Student: How does a binder grip a surface where acidic side chains and lysines sit among small nonpolar patches and loop backbone? That is the problem at this site on a peptidase M24 domain-containing protein from an Atribacteria bacterium.

The target sequence: MVVTCAERYGLIVNLSRLVHFGEIAEELMDKLRAVAKVDASFITNTRPGKKVVDIFQEGIRTYGEVGYPGEWKLHHQGGATGYEARDYIATSKINEVVQPNQAFAWNPSIKGVKSEDTIIVNETENEIITDDPEWPKVEVEYNGEKISRPGILVEG

The starting nanobody: QVQLQESGGGLVQAGGSLRLSCTVSGRTFSTVSLGWFRQAAGKGREFVAAMEWGTSKTYHTDSVKGRFTISKDSAKNTMYLQMNSLKPEDTAVYYCAHSILYTDDVGEDRYNNWGQGTQVTVSS

Backbone model:
């Protein structure tokens, strides 16, 4: 099950959460780790002054690194958000630069899984404003940094 | 959050067996991993074994491989540690630990909910 959009106080935020019934196959966990690493590359590189096209291209490179080089072509990868679900979507030709205090929602996907939160880009670090600290997490490593992204909640 | 209750400790002779239980209550749907740690007198806590709840994947430290078996009963929200061929060096307080994090790292800093511990004493 996936929840992809919510509104509060006129601000639209985007998130996805996965629920699985029964035992999780090893293949599904492999895909989760892979998509979480792509998401980590997007979030880590979304800093003030960075060109959105460079962030997008690094995410595409990361899809290849994790073994799914064509999956980025099947869906958009996310972009800036605010008072619409997306103010713009990142593409190979986007001509935007990340601004301080801007909101982004990256949503990389691999068939059967997806990883998505909304972040606020502050001066020193990104804040994940859709995080639930009690939701299951998956840990991945990107450029030597350990990063947690939403995992799978198992029912039954 | 979650509460953990260990049971099944006791005194046993070398070569004997015990089965430890860890029952999880509270927000049990958040469980990703349950682990067993042990602490001998005067030593730090060390990893023994763990299970990923959703995948049933298990991990064991080398010194207990082949002797200890981890299993679960999902209907009871209970994890078991079957300890066979016990040795005096297995004497310790055994702790159950709970995590919401899928990770290959079994360090104790990956667990932030802990039981009270149960004493296992193996006599020679």
């Amino acid at each position: 099950m996936v929840v992809t959009c919510a509104e509060r106080y006129g601000l639209i935020v985007n998130l996805s959460r996965l629920v699985h019934f029964g035992e999780i196959a090893e293949e599904l966990m492999d895909k989760l780790r892979a998509v979480a690493k792509v998401d980590a590359s997007f979030i880590t590189n979304t800093r003030p002054g960075k060109k959105v096209v460079d962030i997008f291209q690094e995410g595409i490179r990361t899809y290849g690194e994790v073994g799914y080089p064509g999956e980025w072509k099947l869906h958009h990868q996310g972009g800036a958000t605010g008072y619409e679900a997306r103010d713009y979507i990142a593409t190979s030709k986007i001509n935007e630069v990340v601004q301080p205090n801007q909101a982004f929602a990256w949503n990389p996907s691999i068939k059967g899984v997806k990883s998505e939160d909304t972040i606020i880009v502050n001066e020193t670090e990104n804040e994940i404003i859709t995080d639930d600290p009690e939701w299951p997490k998956v840990e991945v490593e990107y450029n030597g940094e350990k990063i947690s992204r939403p995992g799978i909640l198992v029912e039954g | 959050q979650v509460q953990l209750q260990e049971s099944g400790g006791g005194l046993v002779q070398a070569g004997g067996s015990l089965r430890l239980s860890c029952t999880v209550s509270g927000r049990t749907f958040s469980t990703v991993s349950l682990g067993w740690f042990r602490q001998a007198a005067g030593k730090g806590r060390e990893f023994v074994a763990a299970m990923e709840w959703g995948t049933s994947k298990t991990y064991h430290t080398d010194s207990v491989k082949g002797r200890f078996t981890i299993s679960k009963d999902s209907a009871k929200n209970t994890m078991y540690l079957q300890m066979n061929s016990l040795k005096p060096e297995d004497t310790a307080v055994y702790y159950c630990a709970h995590s919401i994090l899928y990770t290959d790292d079994v360090g104790e800093d990956r667990y932030n909910n802990w039981g009270q511990g149960t004493q296992v004493t193996v006599s020679s």

Tutor: It has to match charges and satisfy any polar groups it covers. Every structure and outcome here is computed, with no experimental confirmation. Each trial is compared with the parent, the best design so far. Numbering runs sequentially along each chain, not by an antibody scheme.

Student: Gain, loss or no change from the swap S33R in the binder's CDR1?

Tutor: A predicted gain, and R33 is carried forward. Neither serine nor arginine keeps a steady hold on the target, so the contacts don't explain it.

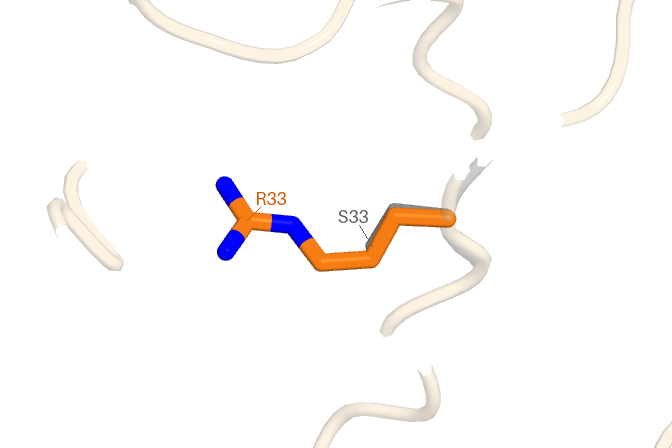
The S33R swap, old side chain gray and new orange, with no target residue, otherwise blue, near enough to draw. Only one of the repeated predictions is pictured each time, with dashes for its possible hydrogen bonds; the text follows the consensus of the predictions, so the two can differ.

Student: True or false: R110M in CDR3 would boost affinity.

Tutor: False; predicted affinity goes down, so R110 stays. Although it lies near the target's positive K146, arginine forms a salt bridge with target E139. Neutral methionine loses that, and the bridge from binder D105 to K146 goes too. The lost charge pairing probably explains the drop.

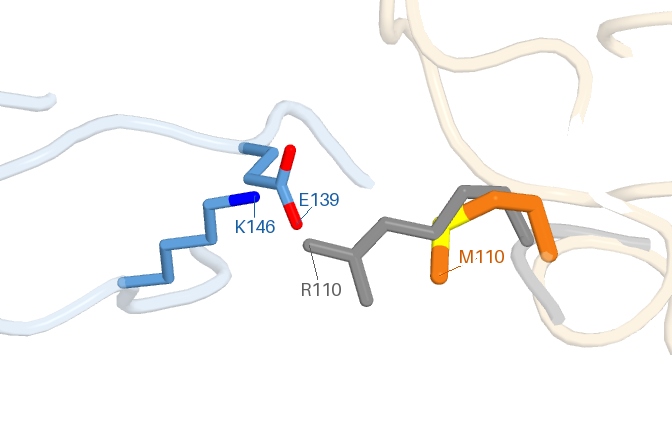
R110M beside target E139 and K146.

Student: Up, down or flat: how do I100N and D104E together, in CDR3, affect binding?

Tutor: Up, in the prediction, and both join the parent. Isoleucine rests against target E134 and K137. Asparagine trades that packing for hydrogen bonds to the backbone of target P133 and W135, keeping the main-chain bond to K137. Position 104 has no lasting contact either way, so N100 seems the likelier cause, though this trial cannot separate them.

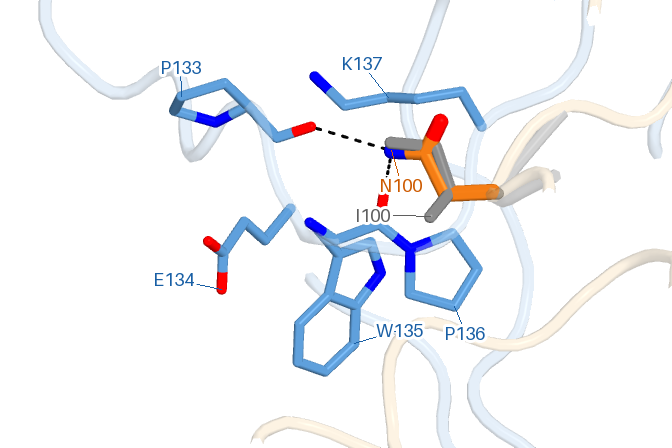
I100N along target residues P133 to K137.

Student: Gain, loss or no change from F29S in CDR1?

Tutor: No real change is predicted, and the parent stands. Serine gives up the ring's contact with target E134 but still touches L153. Binder Q1 gains a hydrogen bond to E134 and binder R27 a salt bridge to target D132, which may compensate.

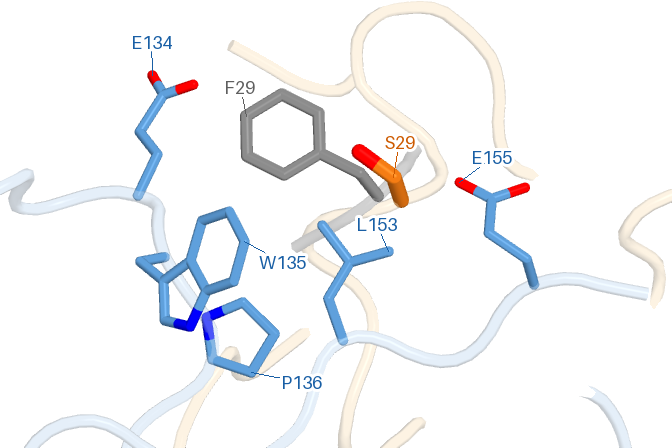
F29S with target E134, P136 and L153.

Student: True or false: G54L in CDR2, with L101F and Y102F in CDR3, would boost affinity.

Tutor: False; predicted affinity falls sharply, and none is kept. In the parent, G54 bonds backbone to backbone with target I24, L101 lies along the target strand from K137 to E139, and Y102 pairs with that strand's backbone while touching target M29 and V138. The variant cannot be placed reliably on the target. Crowding is plausible, but no single swap can be blamed.

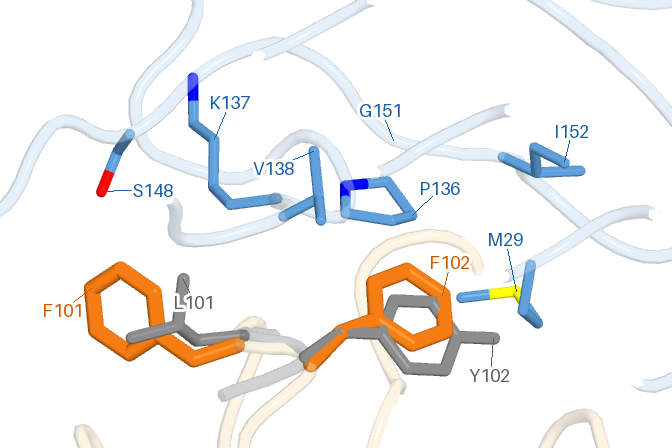
L101F and Y102F near target M29, K137 and V138.

Student: Up, down or flat for F29S with S56T in CDR2 and D109P in CDR3?

Tutor: Flat, as modelled, so the parent remains. Threonine hydrogen-bonds to target E23, which serine only grazes, while S29 again keeps target L153 and loses E134. Position 109 has no stable contact before or after. Binder R27 gains a bridge to target D132 and binder D105 loses one to K146, so the changes may cancel.

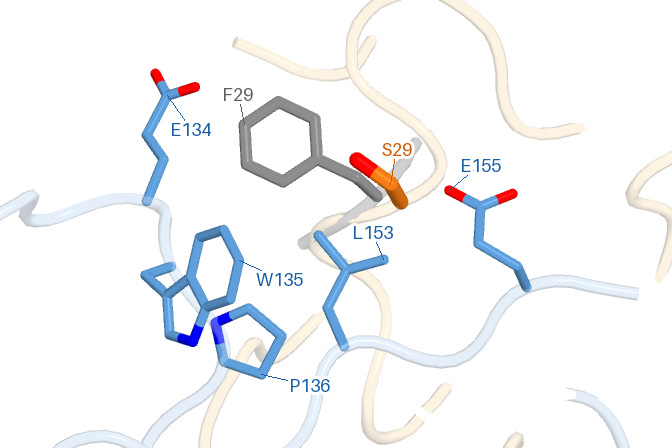
F29S near target E134 and L153.

Student: Gain, loss or no change from S30R in CDR1, plus S56E and N100R?

Tutor: A large predicted loss, so all are dropped. R30 reaches target L153, but E56 puts a negative charge beside target E23. R100 touches target E134 and bonds to its backbone, giving up asparagine's bonds to P133 and W135. Binder Q1 and R27 also lose their hold on E134. Any of these could contribute.

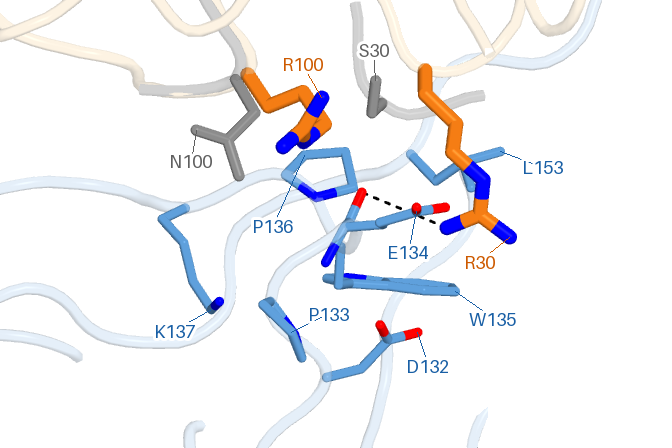
N100R and S30R with target D132 to K137 and L153.

Student: True or false: going back with N100I alone would boost affinity.

Tutor: False; computed affinity goes down, and N100 stays. Isoleucine keeps the main-chain bond to target K137 and leans on that residue, but its hydrocarbon side chain cannot bond to P133 or W135. This isolates position 100 and suggests that the target loop rewards a hydrogen-bond donor over nonpolar packing.

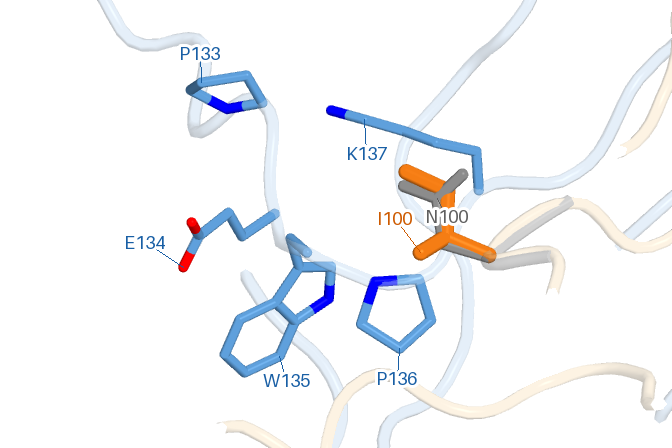
N100I beside target P133, W135 and K137.

Student: Up, down or flat: how does N100W affect binding?

Tutor: Far down, by prediction, so asparagine remains. Tryptophan presses against target P133 and E134 and keeps bonds to P133 and K137, but loses the one to W135. Binder Q1 loses its bond to E134, though R27 gains a bridge to target D132. The spot seems to suit a compact polar group better than a large ring.

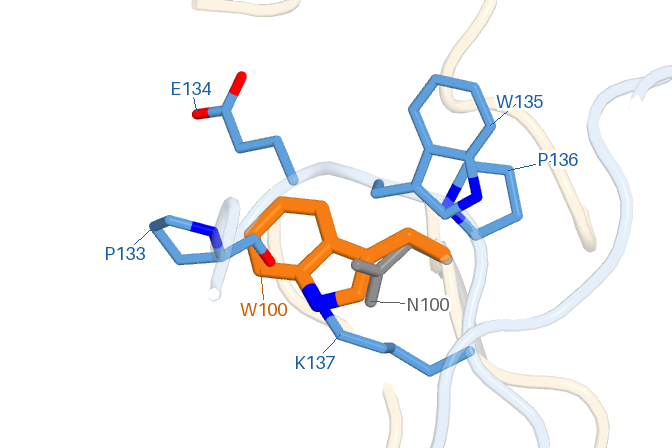
N100W with target P133, E134 and W135.

Student: Gain, loss or no change from L101V?

Tutor: Essentially no change in predicted binding, and the parent keeps leucine. Leucine covers target K137, V138 and E139, whereas the shorter valine reaches only K137. Binder R110 also no longer sits close to target K146. Either the extra packing matters little, or reduced repulsion offsets its loss.

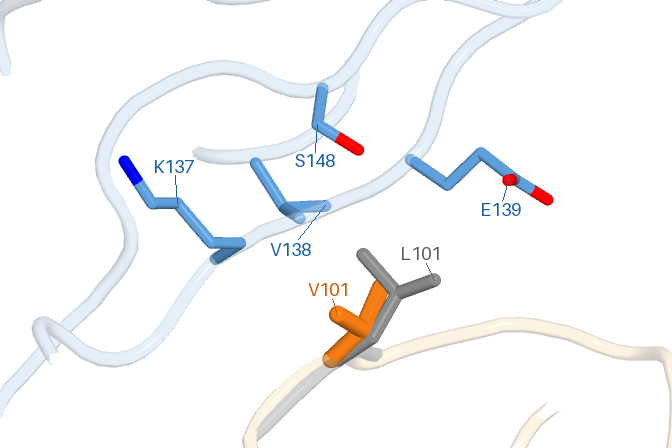
L101V against target K137, V138 and E139.

Student: True or false: F29S, Y102W and E104D together would boost affinity.

Tutor: False; expected affinity stays about level, and none is adopted. W102 preserves tyrosine's packing and backbone bonds and also touches the target's own R33. S29 keeps only target L153, position 104 still makes no steady contact, and binder K72 gains a salt bridge to target E23. A larger aromatic appears to fit at 102, with no net benefit in this company.

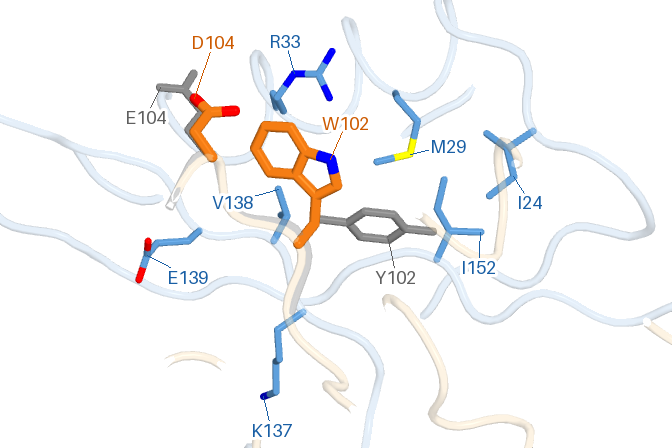
Y102W and E104D with target M29, R33 and K137 to E139.

Student: Up, down or flat for S30I with G54S?

Tutor: Flat in the prediction, leaving the parent unchanged. I30 settles against target E134, which serine only brushes. S54 keeps glycine's backbone bond to target I24 and adds packing on I24 and V154, and binder N100 gains a bond to the E134 backbone. But binder R27 and T55 stop packing against E134 and I24 respectively, perhaps evening things out.

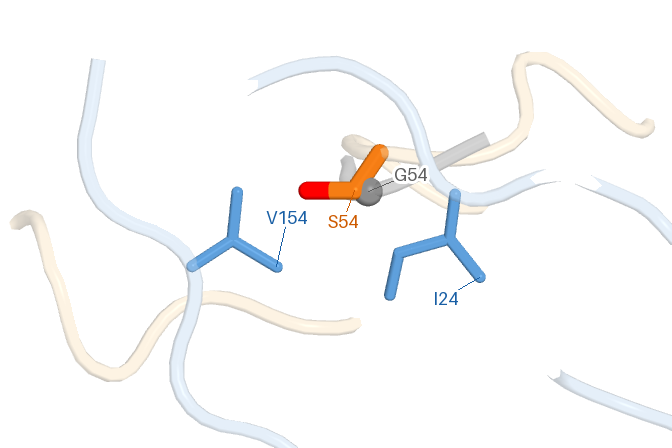
G54S beside target I24 and V154.

Student: Gain, loss or no change from S56E with L101I?

Tutor: A predicted loss, and neither is kept. E56 again sits near the like-charged target E23, and I101 retains only K137 of leucine's target partners. Since valine sheds the same packing without evident cost, repulsion is the likelier cause, though it is not isolated.

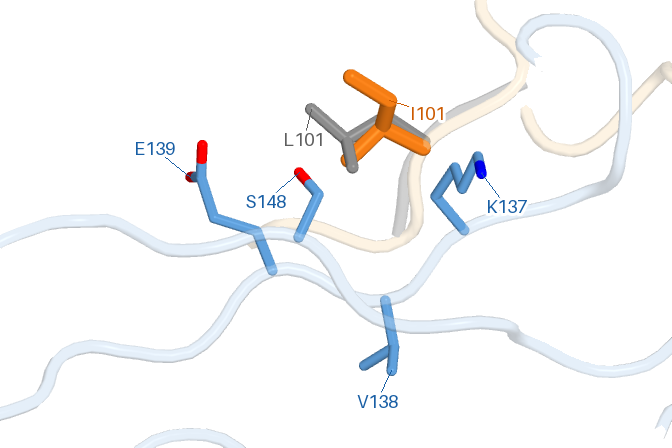
L101I alongside target K137, V138 and E139.

Student: True or false: combining F29S, S30I and G54S would boost affinity.

Tutor: True, predicted affinity goes up, and all three enter the parent. S29 holds target L153 and releases E134, I30 now lies against both E134 and P136, and S54 adds its contacts with I24 and V154. Binder N100 gains the E134 backbone bond, while R27 loses its packing there. F29S alone and the other two as a pair are each neutral, so they appear to cooperate. Perhaps removing the ring lets isoleucine sit better.

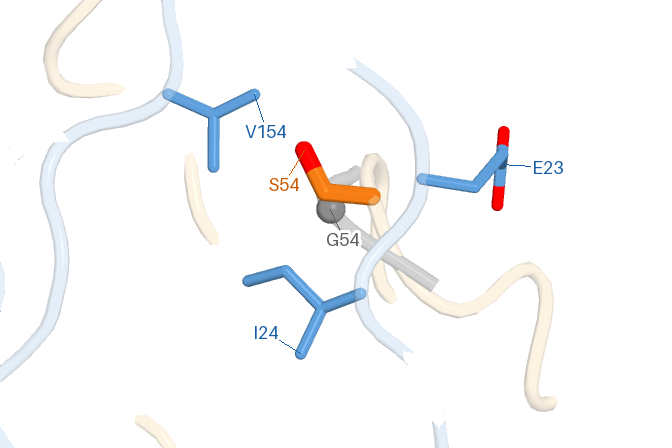
G54S with target E23, I24 and V154.

Student: Up, down or flat for S56D with Y111F in CDR3?

Tutor: Flat, as computed, so neither is carried forward. In this parent S56 hydrogen-bonds to target E23. Aspartate loses that bond but shows none of glutamate's close approach to the like charge. Neither ring at 111 engages the target steadily. The bond from position 56 therefore seems dispensable.

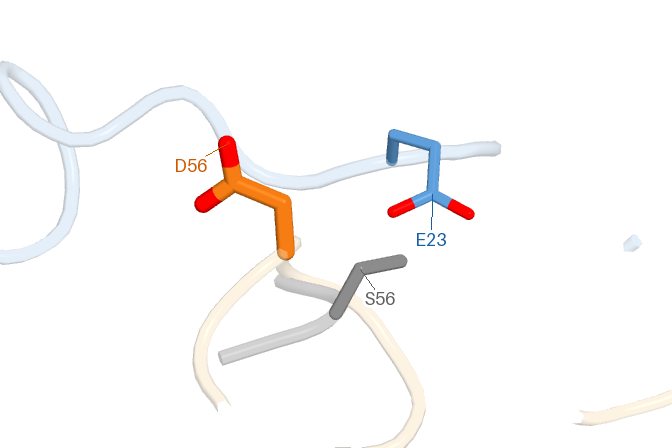
S56D near target E23.

Student: Which design comes out best overall?

Tutor: The one carrying F29S, S30I, S33R, G54S, I100N and D104E. It is predicted to bind far better than the start, with a confidently modelled interface.

Its sequence: QVQLQESGGGLVQAGGSLRLSCTVSGRTSITVRLGWFRQAAGKGREFVAAMEWSTSKTYHTDSVKGRFTISKDSAKNTMYLQMNSLKPEDTAVYYCAHSNLYTEDVGEDRYNNWGQGTQVTVSS

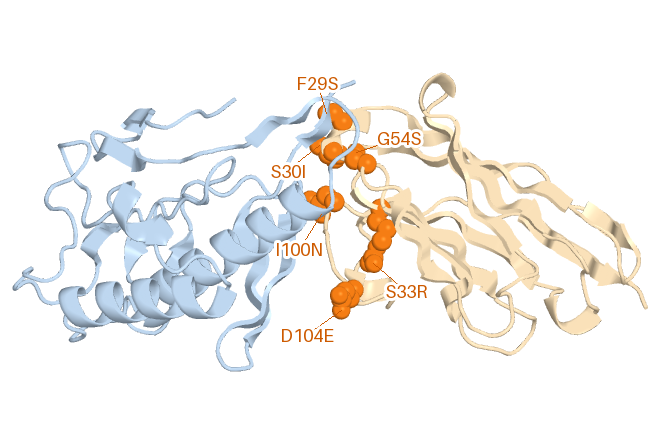
The whole final complex, target pale blue and binder pale orange, with side chains that differ from the start as orange spheres.

Student: So what does this target want from a binder?

Tutor: The predictions favor a CDR3 that satisfies the target's backbone. A compact amide at binder position 100 bonds to the target loop from P133 to W135. An aliphatic residue at 101 and an aromatic at 102 follow the target strand from K137 to E139, while binder T103 and a positive R110 engage E139.

In CDR1, they favor serine at 29 and isoleucine at 30, together with serine at CDR2 position 54, covering target L153, P136, I24 and V154. Binder R27 and K72 pair with target E134 and E23, and arginine at binder position 33 helps for no visible reason.

They disfavor isoleucine or tryptophan at 100 and methionine in place of R110. With less certainty, because those swaps come in groups, they also argue against arginine at 100, glutamate at 56 beside target E23, and extra bulk at 54 and 101 together.